The target is the PilT protein domain protein from Granulicella mallensis.

Target sequence: MTATSRFTVDTNILIYAVDRSDQAKHMIAEKIVRILIARRAKLPLQCLNEFYRATTRKRLLQPVEAEMIVRKYMLFTDIEAATPEDLLQAMSLHQQDNLQFFDSLLICSAIRTGCTILFSEDFQNGRTFGSLTVHNPFTMEDAELHLLLS

Starting minibinder sequence: MLRERFRGMTDEELLERAKRAVRSNGEGEDFEWLLALIDSLDLEEAEEFARPFNRYQRRVFGR

Structure prediction before any mutation:
């Protein structure tokens, strides 16, 4: 089976992939990003916006370094911008589930673009939103992560 | 030309190895090599490499 865009990530995964201060999370994030690239997975545009802002604000990366990484993601993943429909669905979800708004927007955009898995540390592992399951890759065993990335 | 960064390989050879890396699904020597290639490219080189590589991936993934 070659179903593409089955998984995507939140911004923190992208940040951990460049932030070596937590080596365990860094290694896990790099593994996920490598598969993102290999599969040309869907990547929400907002994750790149936030990646640039967060990494430059925290001086984790110089602006030129952050731009280079962003532009390489744009070349090697399938970038999806949020739509007005995503916004409407996200506002509804935010009101119903007491989620942070940006998390709600990411979830709705992931669902619309056909993802069934979102990797994020911000939710309990296995939490579902419609057809999307959120997994915290930092709290699972390597074998489980490998299975989800397969 | 990408061959200046990876001495001894033509653009076709680079692309064929990158295609093997895609088929390995993020594992193995070819994929590690692909990541090293991508990291080494400046933006102009990356755009030139990405064009045929993206075309291949779109064919493989049905897009």

All structures and binding effects described here are computed predictions, not experimental measurements.

## Variant 1

Could you help me check whether p.Ile38Met makes a better binder than the starting design?

Prediction: No, it makes a poorer one. In the binder's third helix, Ile38 rests against target Phe76 and hydrogen-bonds through its backbone to target Lys72. Methionine keeps both interactions and also reaches target Ile37, so the contacts do not explain the decline. The starting design remains the parent.

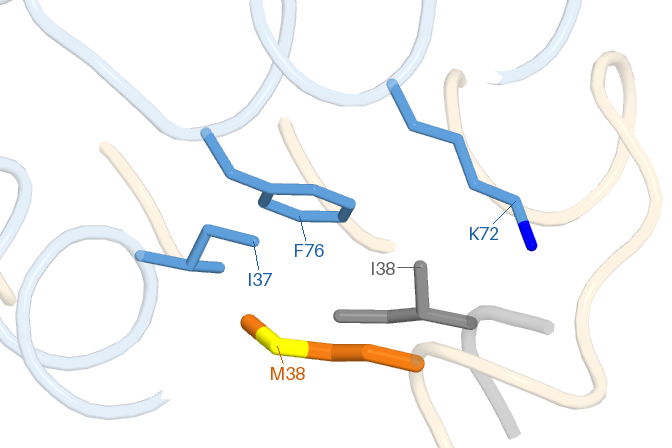
Close-up of p.Ile38Met, with the old side chain in gray, the new one in orange, and target Ile37, Lys72 and Phe76 in blue. Here and below, any dashes link polar atoms that lie close in one sampled model; some don't hold up in repeat predictions, and the text doesn't count them.

## Variant 2

With p.Leu43Tyr, is binding to the target tightened or loosened?

Prediction: Loosened, by the look of it. Leu43, in the binder's fourth helix, lies against target Met68 and Arg71. Tyrosine still touches target Arg71 but trades Met68 for Leu75, suggesting that the larger ring fits this spot less well. The parent is unchanged.

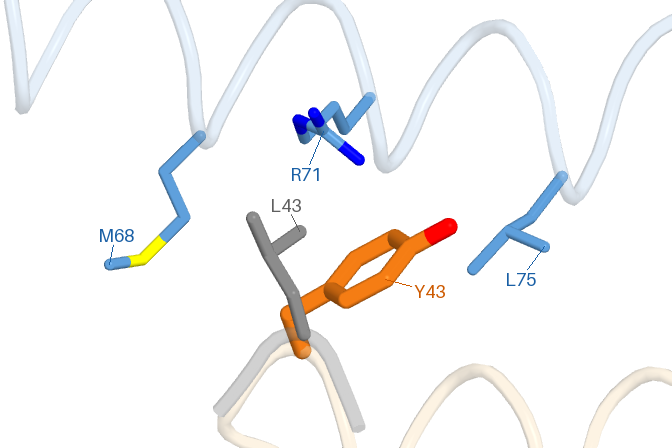
Close-up of p.Leu43Tyr with target Met68, Arg71 and Leu75.

## Variant 3

Would p.Asp39Ser with p.Gln57Arg leave the design binding any differently from the parent?

Prediction: Yes, more strongly. Binder Ser39 keeps the hydrogen bond that the aspartate's backbone makes to target Lys72. In the fourth helix, binder Arg57, like glutamine, bonds to the backbone of target Ile37 and leans on target Arg40, but it adds packing and a hydrogen bond to the backbone at target Phe76.

Arginine's longer reach may outweigh both the like charge of target Arg40 and the loss of binder Asn54's hydrogen bond to that residue, though neither mutation is tested alone. Both are carried forward in the new parent.

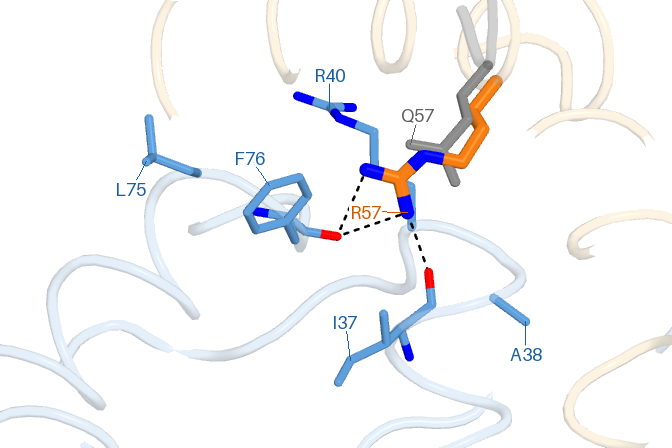
Close-up of p.Gln57Arg with target Ile37, Arg40 and Phe76.

## Variant 4

How would you describe the impact of p.Leu43Glu with p.Arg57Gln on binding?

Prediction: Strongly negative, most likely. Binder Glu43 forms a salt bridge with target Arg71 but gives up leucine's contact with target Met68. Binder Gln57 bonds to the backbone of target Ile37 and Ala38 and lets go of target Phe76, while binder Asn54 regains its hydrogen bond to target Arg40. The added polar contacts apparently fail to cover the losses, and neither mutation is kept.

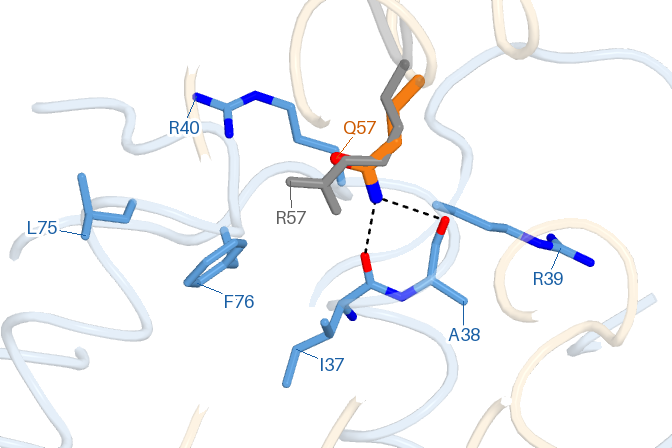
Close-up of p.Arg57Gln with target Ile37, Ala38, Arg40 and Phe76.

## Variant 5

I would be grateful for a second opinion: is the version with p.Leu35Val and p.Leu43Phe a better binder than the parent?

Prediction: No, it is a far poorer binder. Binder Val35 touches target Arg34, as leucine does, while binder Phe43 keeps target Arg71 and exchanges Met68 for Leu75. Binder Asn25 also loses a hydrogen bond to target Arg39, and binder Asn54 its packing against target Arg40. The shift at position 43 echoes tyrosine, but either mutation could be responsible. Both are dropped.

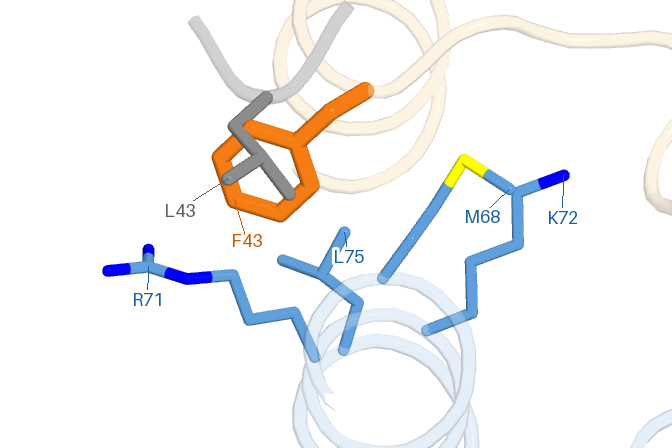
Close-up of p.Leu43Phe with target Met68, Arg71 and Leu75.

## Variant 6

With p.Gly26Met and p.Phe53Ile, is binding tightened or loosened?

Prediction: Greatly loosened, it seems. In the parent, loop residue Gly26 only grazes target Arg34, Ile35 and Ala38, while Phe53 in the fourth helix presses on target Phe76. The variant cannot be placed reliably on the target, so its contacts are unknown. Crowding at the loop and loss of aromatic packing are both possible causes. The parent stays.

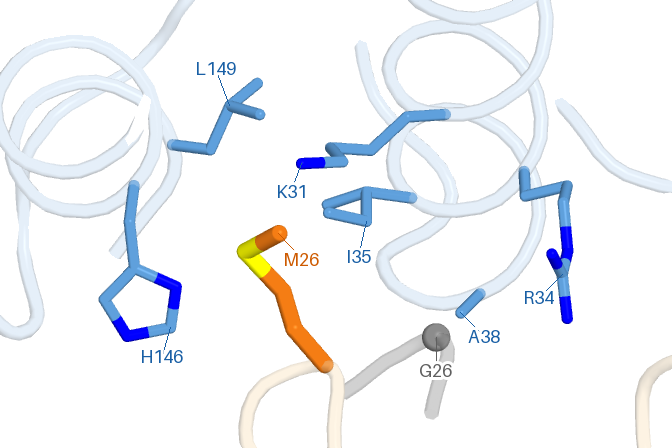
Close-up of p.Gly26Met with target Arg34, Ile35 and Ala38.

## Variant 7

Would p.Arg63Val leave the design binding any differently from the parent?

Prediction: No, essentially no differently. The binder's last residue, Arg63, forms a salt bridge with target Asp78 and bonds to the backbone of target Arg39, but sits near the positive charges of target Arg6 and Lys42. Valine makes no lasting contact, so losing attraction and repulsion together may even out. The parent keeps arginine.

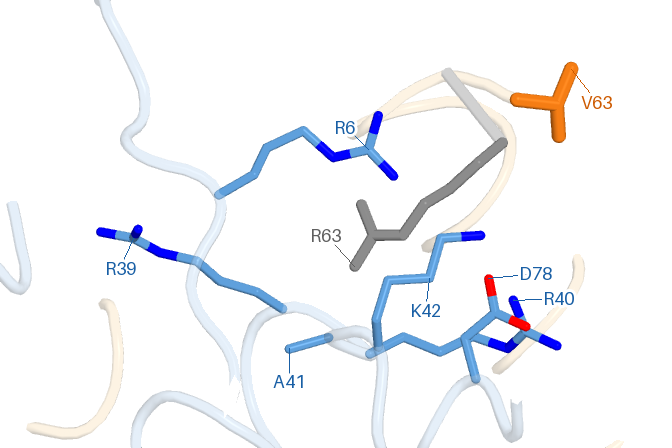
Close-up of p.Arg63Val with target Arg6, Arg39, Lys42 and Asp78.

## Variant 8

How would you describe the impact of p.Phe49Tyr on binding?

Prediction: Very negative, most likely. Phe49, in the binder's fourth helix, sits against target Phe76, whereas the tyrosine variant has no dependable bound position. Tyrosine adds only a hydroxyl, which may be hard to accommodate in nonpolar surroundings. Phenylalanine is retained.

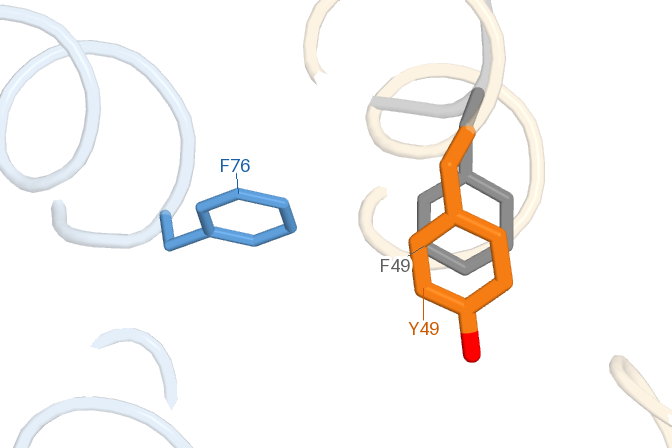
Close-up of p.Phe49Tyr with target Phe76.

## Variant 9

Could you check this one for me: is the p.Leu35Asp version a better binder than the parent?

Prediction: Yes, it is the better binder. In the binder's third helix, Leu35 simply rests on target Arg34. Aspartate keeps that contact and adds a salt bridge, which plausibly outweighs the nearby negative charge of target Glu30.

The surroundings shift too: binder Phe31 moves from target Arg34 to Ile35, and binder Glu32 and Leu34 settle against target Arg34 and Ala38, respectively. Binder Asn25 loses its hydrogen bond to target Arg39, and binder Asn54 its packing against target Arg40. This variant becomes the parent.

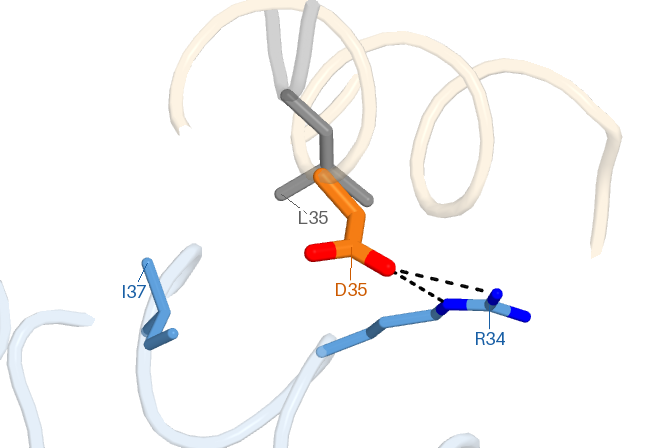
Close-up of p.Leu35Asp with target Arg34 and Ile37.

## Variant 10

With p.Ser39Asp and p.Leu43Gln, is binding tightened or loosened?

Prediction: Much loosened, by the look of it. Binder Asp39 hardly reaches target Lys72, to which serine's backbone bonds, and binder Gln43 keeps target Arg71 but loses Met68. Either loss may matter, and gains elsewhere, including binder Arg58 against target Arg40, apparently do not compensate. Neither mutation goes forward.

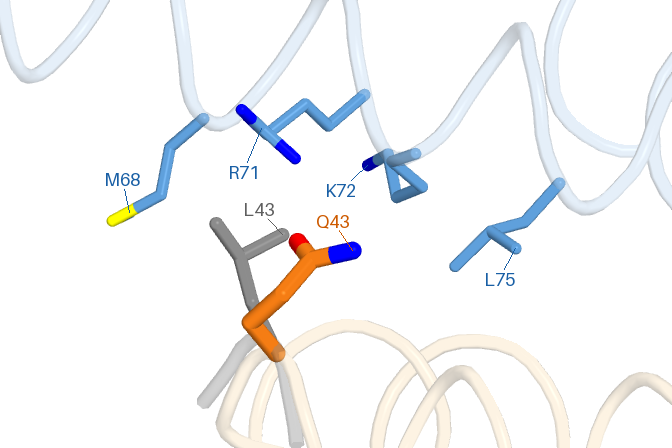
Close-up of p.Leu43Gln with target Met68, Arg71 and Lys72.

## Variant 11

Would p.Leu41Gln leave the design binding any differently from the parent?

Prediction: Yes, far more weakly. Leu41, in the loop between the binder's third and fourth helices, hydrogen-bonds through its backbone to target Lys72. With glutamine, no trustworthy bound arrangement emerges. Since glutamine has the same backbone, leucine's side chain may serve to hold the loop in shape. The parent stands.

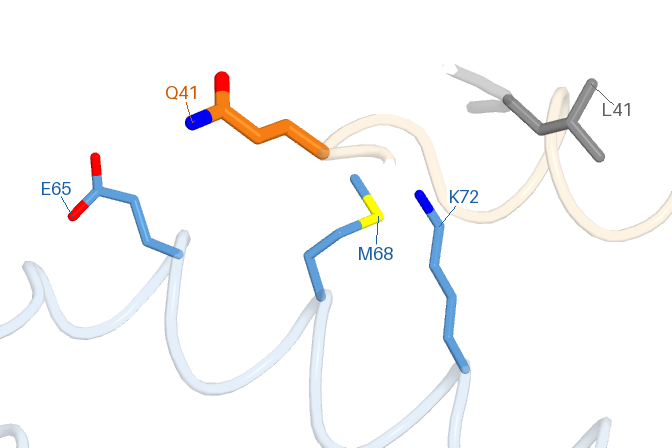
Close-up of p.Leu41Gln, with the variant laid onto the parent's pose beside target Glu65, Met68 and Lys72.

## Variant 12

How would you describe the impact of p.Ser24Tyr on binding?

Prediction: Negligible, most likely. Ser24, in a binder loop, only brushes target Arg39, and tyrosine finds no stable partner, which suggests a peripheral position. Among the changes elsewhere, binder Val22 gains contact with target Ala38, while binder Arg57 loses a hydrogen bond to that residue's backbone. The mutation is not kept.

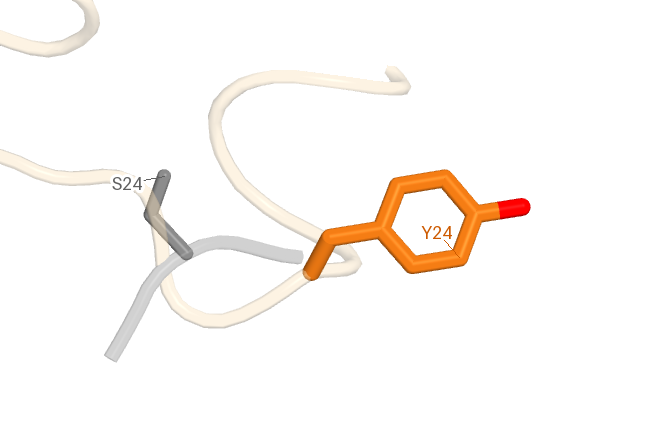
Close-up of p.Ser24Tyr, with the parent laid onto the new pose and no target residue near enough to draw.

## Variant 13

I would appreciate your help here: is the p.Leu43Glu version a better binder than the parent?

Prediction: No, it is a poorer binder. Tested alone, glutamate replaces leucine's packing against target Met68 and Arg71 with a salt bridge to Arg71. Binder Leu41 also loses its backbone bond to target Lys72, although binder Asn25 and Arg58 gain contacts. Nonpolar fit seems to be worth more here than charge pairing, and leucine stays.

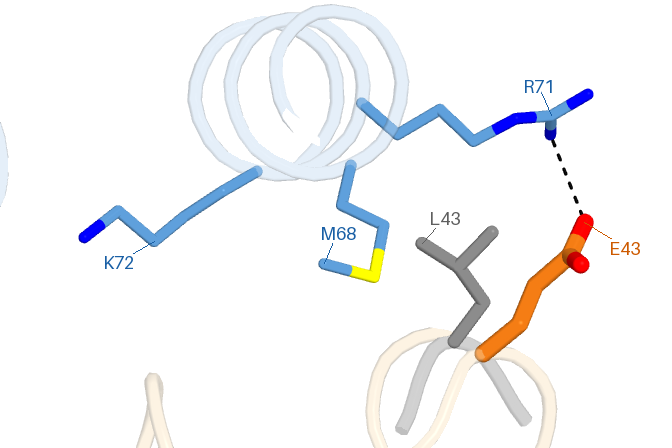
Close-up of p.Leu43Glu with target Met68, Arg71 and Lys72.

## Variant 14

With p.Leu14Lys, is binding tightened or loosened?

Prediction: Tightened, by the look of it. Position 14 lies in the binder's second helix, where neither leucine nor lysine makes sustained contact with the target. Elsewhere, binder Glu32 loses its salt bridge with target Arg34, so the contacts do not account for the gain. The mutation is carried into the new parent.

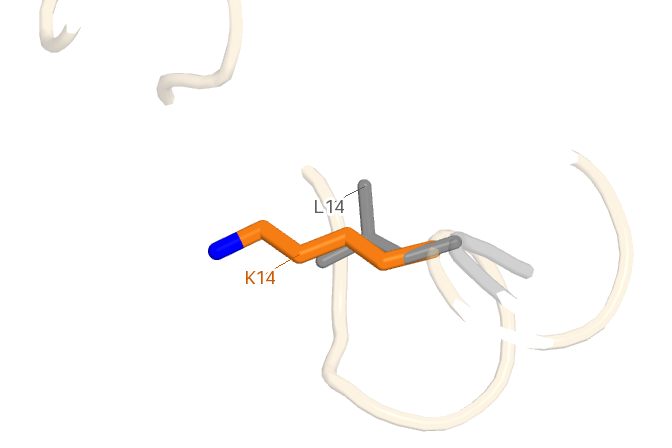
Close-up of p.Leu14Lys, with no target residue near enough to draw.

## Variant 15

Would p.Phe31Ala with p.Arg57Glu leave the design binding any differently from the parent?

Prediction: Yes, much more weakly. Phe31, in the binder's third helix, covers target Ile35 and Ala38, whereas alanine merely skims target Arg34. Binder Glu57 still lies against target Arg40 but cannot donate arginine's hydrogen bonds to the backbone of target Ile37 and Phe76. The salt bridges from binder Asp35 and Glu47 to target Arg34 and Arg71, respectively, also disappear. Both mutations plausibly contribute, and both are discarded.

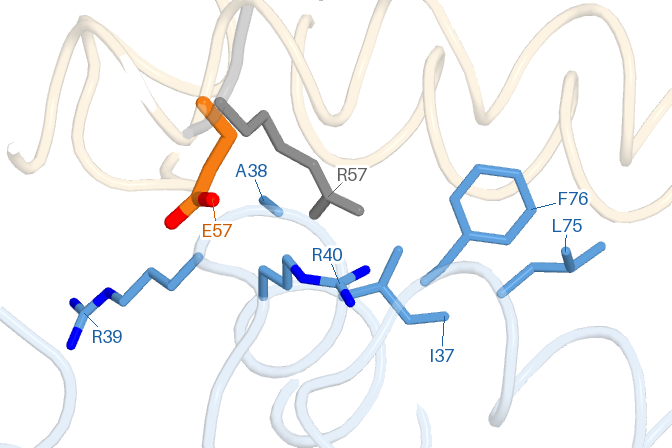
Close-up of p.Arg57Glu with target Ile37, Arg40 and Phe76.

## Variant 16

How would you describe the impact of p.Leu41Lys on binding?

Prediction: Severely negative, most likely. The parent's loop bonds to target Lys72 through the Leu41 backbone, but how this variant sits on the target is uncertain. Glutamine fares similarly, so losing leucine's nonpolar bulk is a likelier cause than the added charge alone. The parent is unchanged.

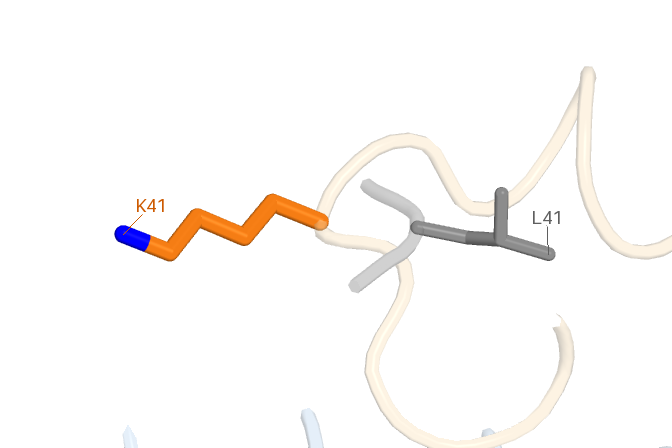
Close-up of p.Leu41Lys, with no target residue close enough to show.

## Variant 17

Could you help me check whether p.Leu34Ile makes a better binder than the parent?

Prediction: No, it makes a poorer one. Leu34, in the binder's third helix, nestles against target Ala38, which isoleucine scarcely reaches. Binder Ile38 also loses its packing against target Lys72, and binder Arg58 comes near the like charge of target Arg40. Branching closer to the backbone may spoil the fit. Leucine is retained.

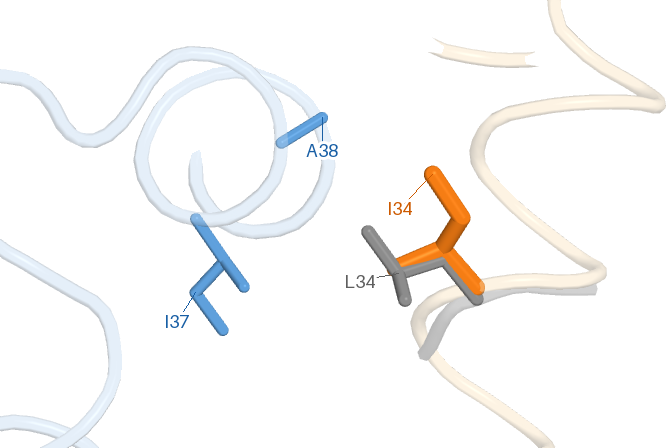
Close-up of p.Leu34Ile with target Ile37 and Ala38.

## What does this target want from a binder?

The best design overall is variant 14, which carries p.Leu14Lys, p.Leu35Asp, p.Asp39Ser and p.Gln57Arg. It is predicted to bind far better than the starting design, with a confidently modelled interface.

Final sequence: MLRERFRGMTDEEKLERAKRAVRSNGEGEDFEWLDALISSLDLEEAEEFARPFNRYRRRVFGR

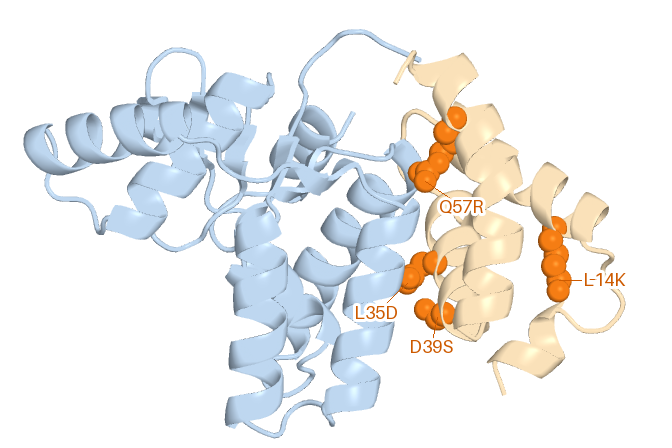
The whole final complex, with the target in pale blue, the binder in pale orange, and side chains that differ from the start as orange spheres.

The predictions favor a closely fitted nonpolar surface. Binder Ile38, Phe49, Ala50 and Phe53 gather around target Phe76, binder Phe31 and Leu34 cover target Ala38, and binder Leu43 reaches target Met68, a contact lost with every replacement tried. They also favor leucine at binder position 41, whose backbone meets target Lys72.

Around that surface, they favor well-placed polar groups: aspartate at binder position 35 to pair with target Arg34, and arginine at 57 to donate hydrogen bonds to the target backbone, although its gain comes together with binder Ser39. Lysine at binder position 14 is favored for no evident reason, while positions 24 and 63 tolerate the mutations tried.

The predictions argue against aromatic or polar replacements for binder Leu43, polar or charged ones for Leu41, and even the conservative changes of Leu34 to isoleucine, Ile38 to methionine and Phe49 to tyrosine.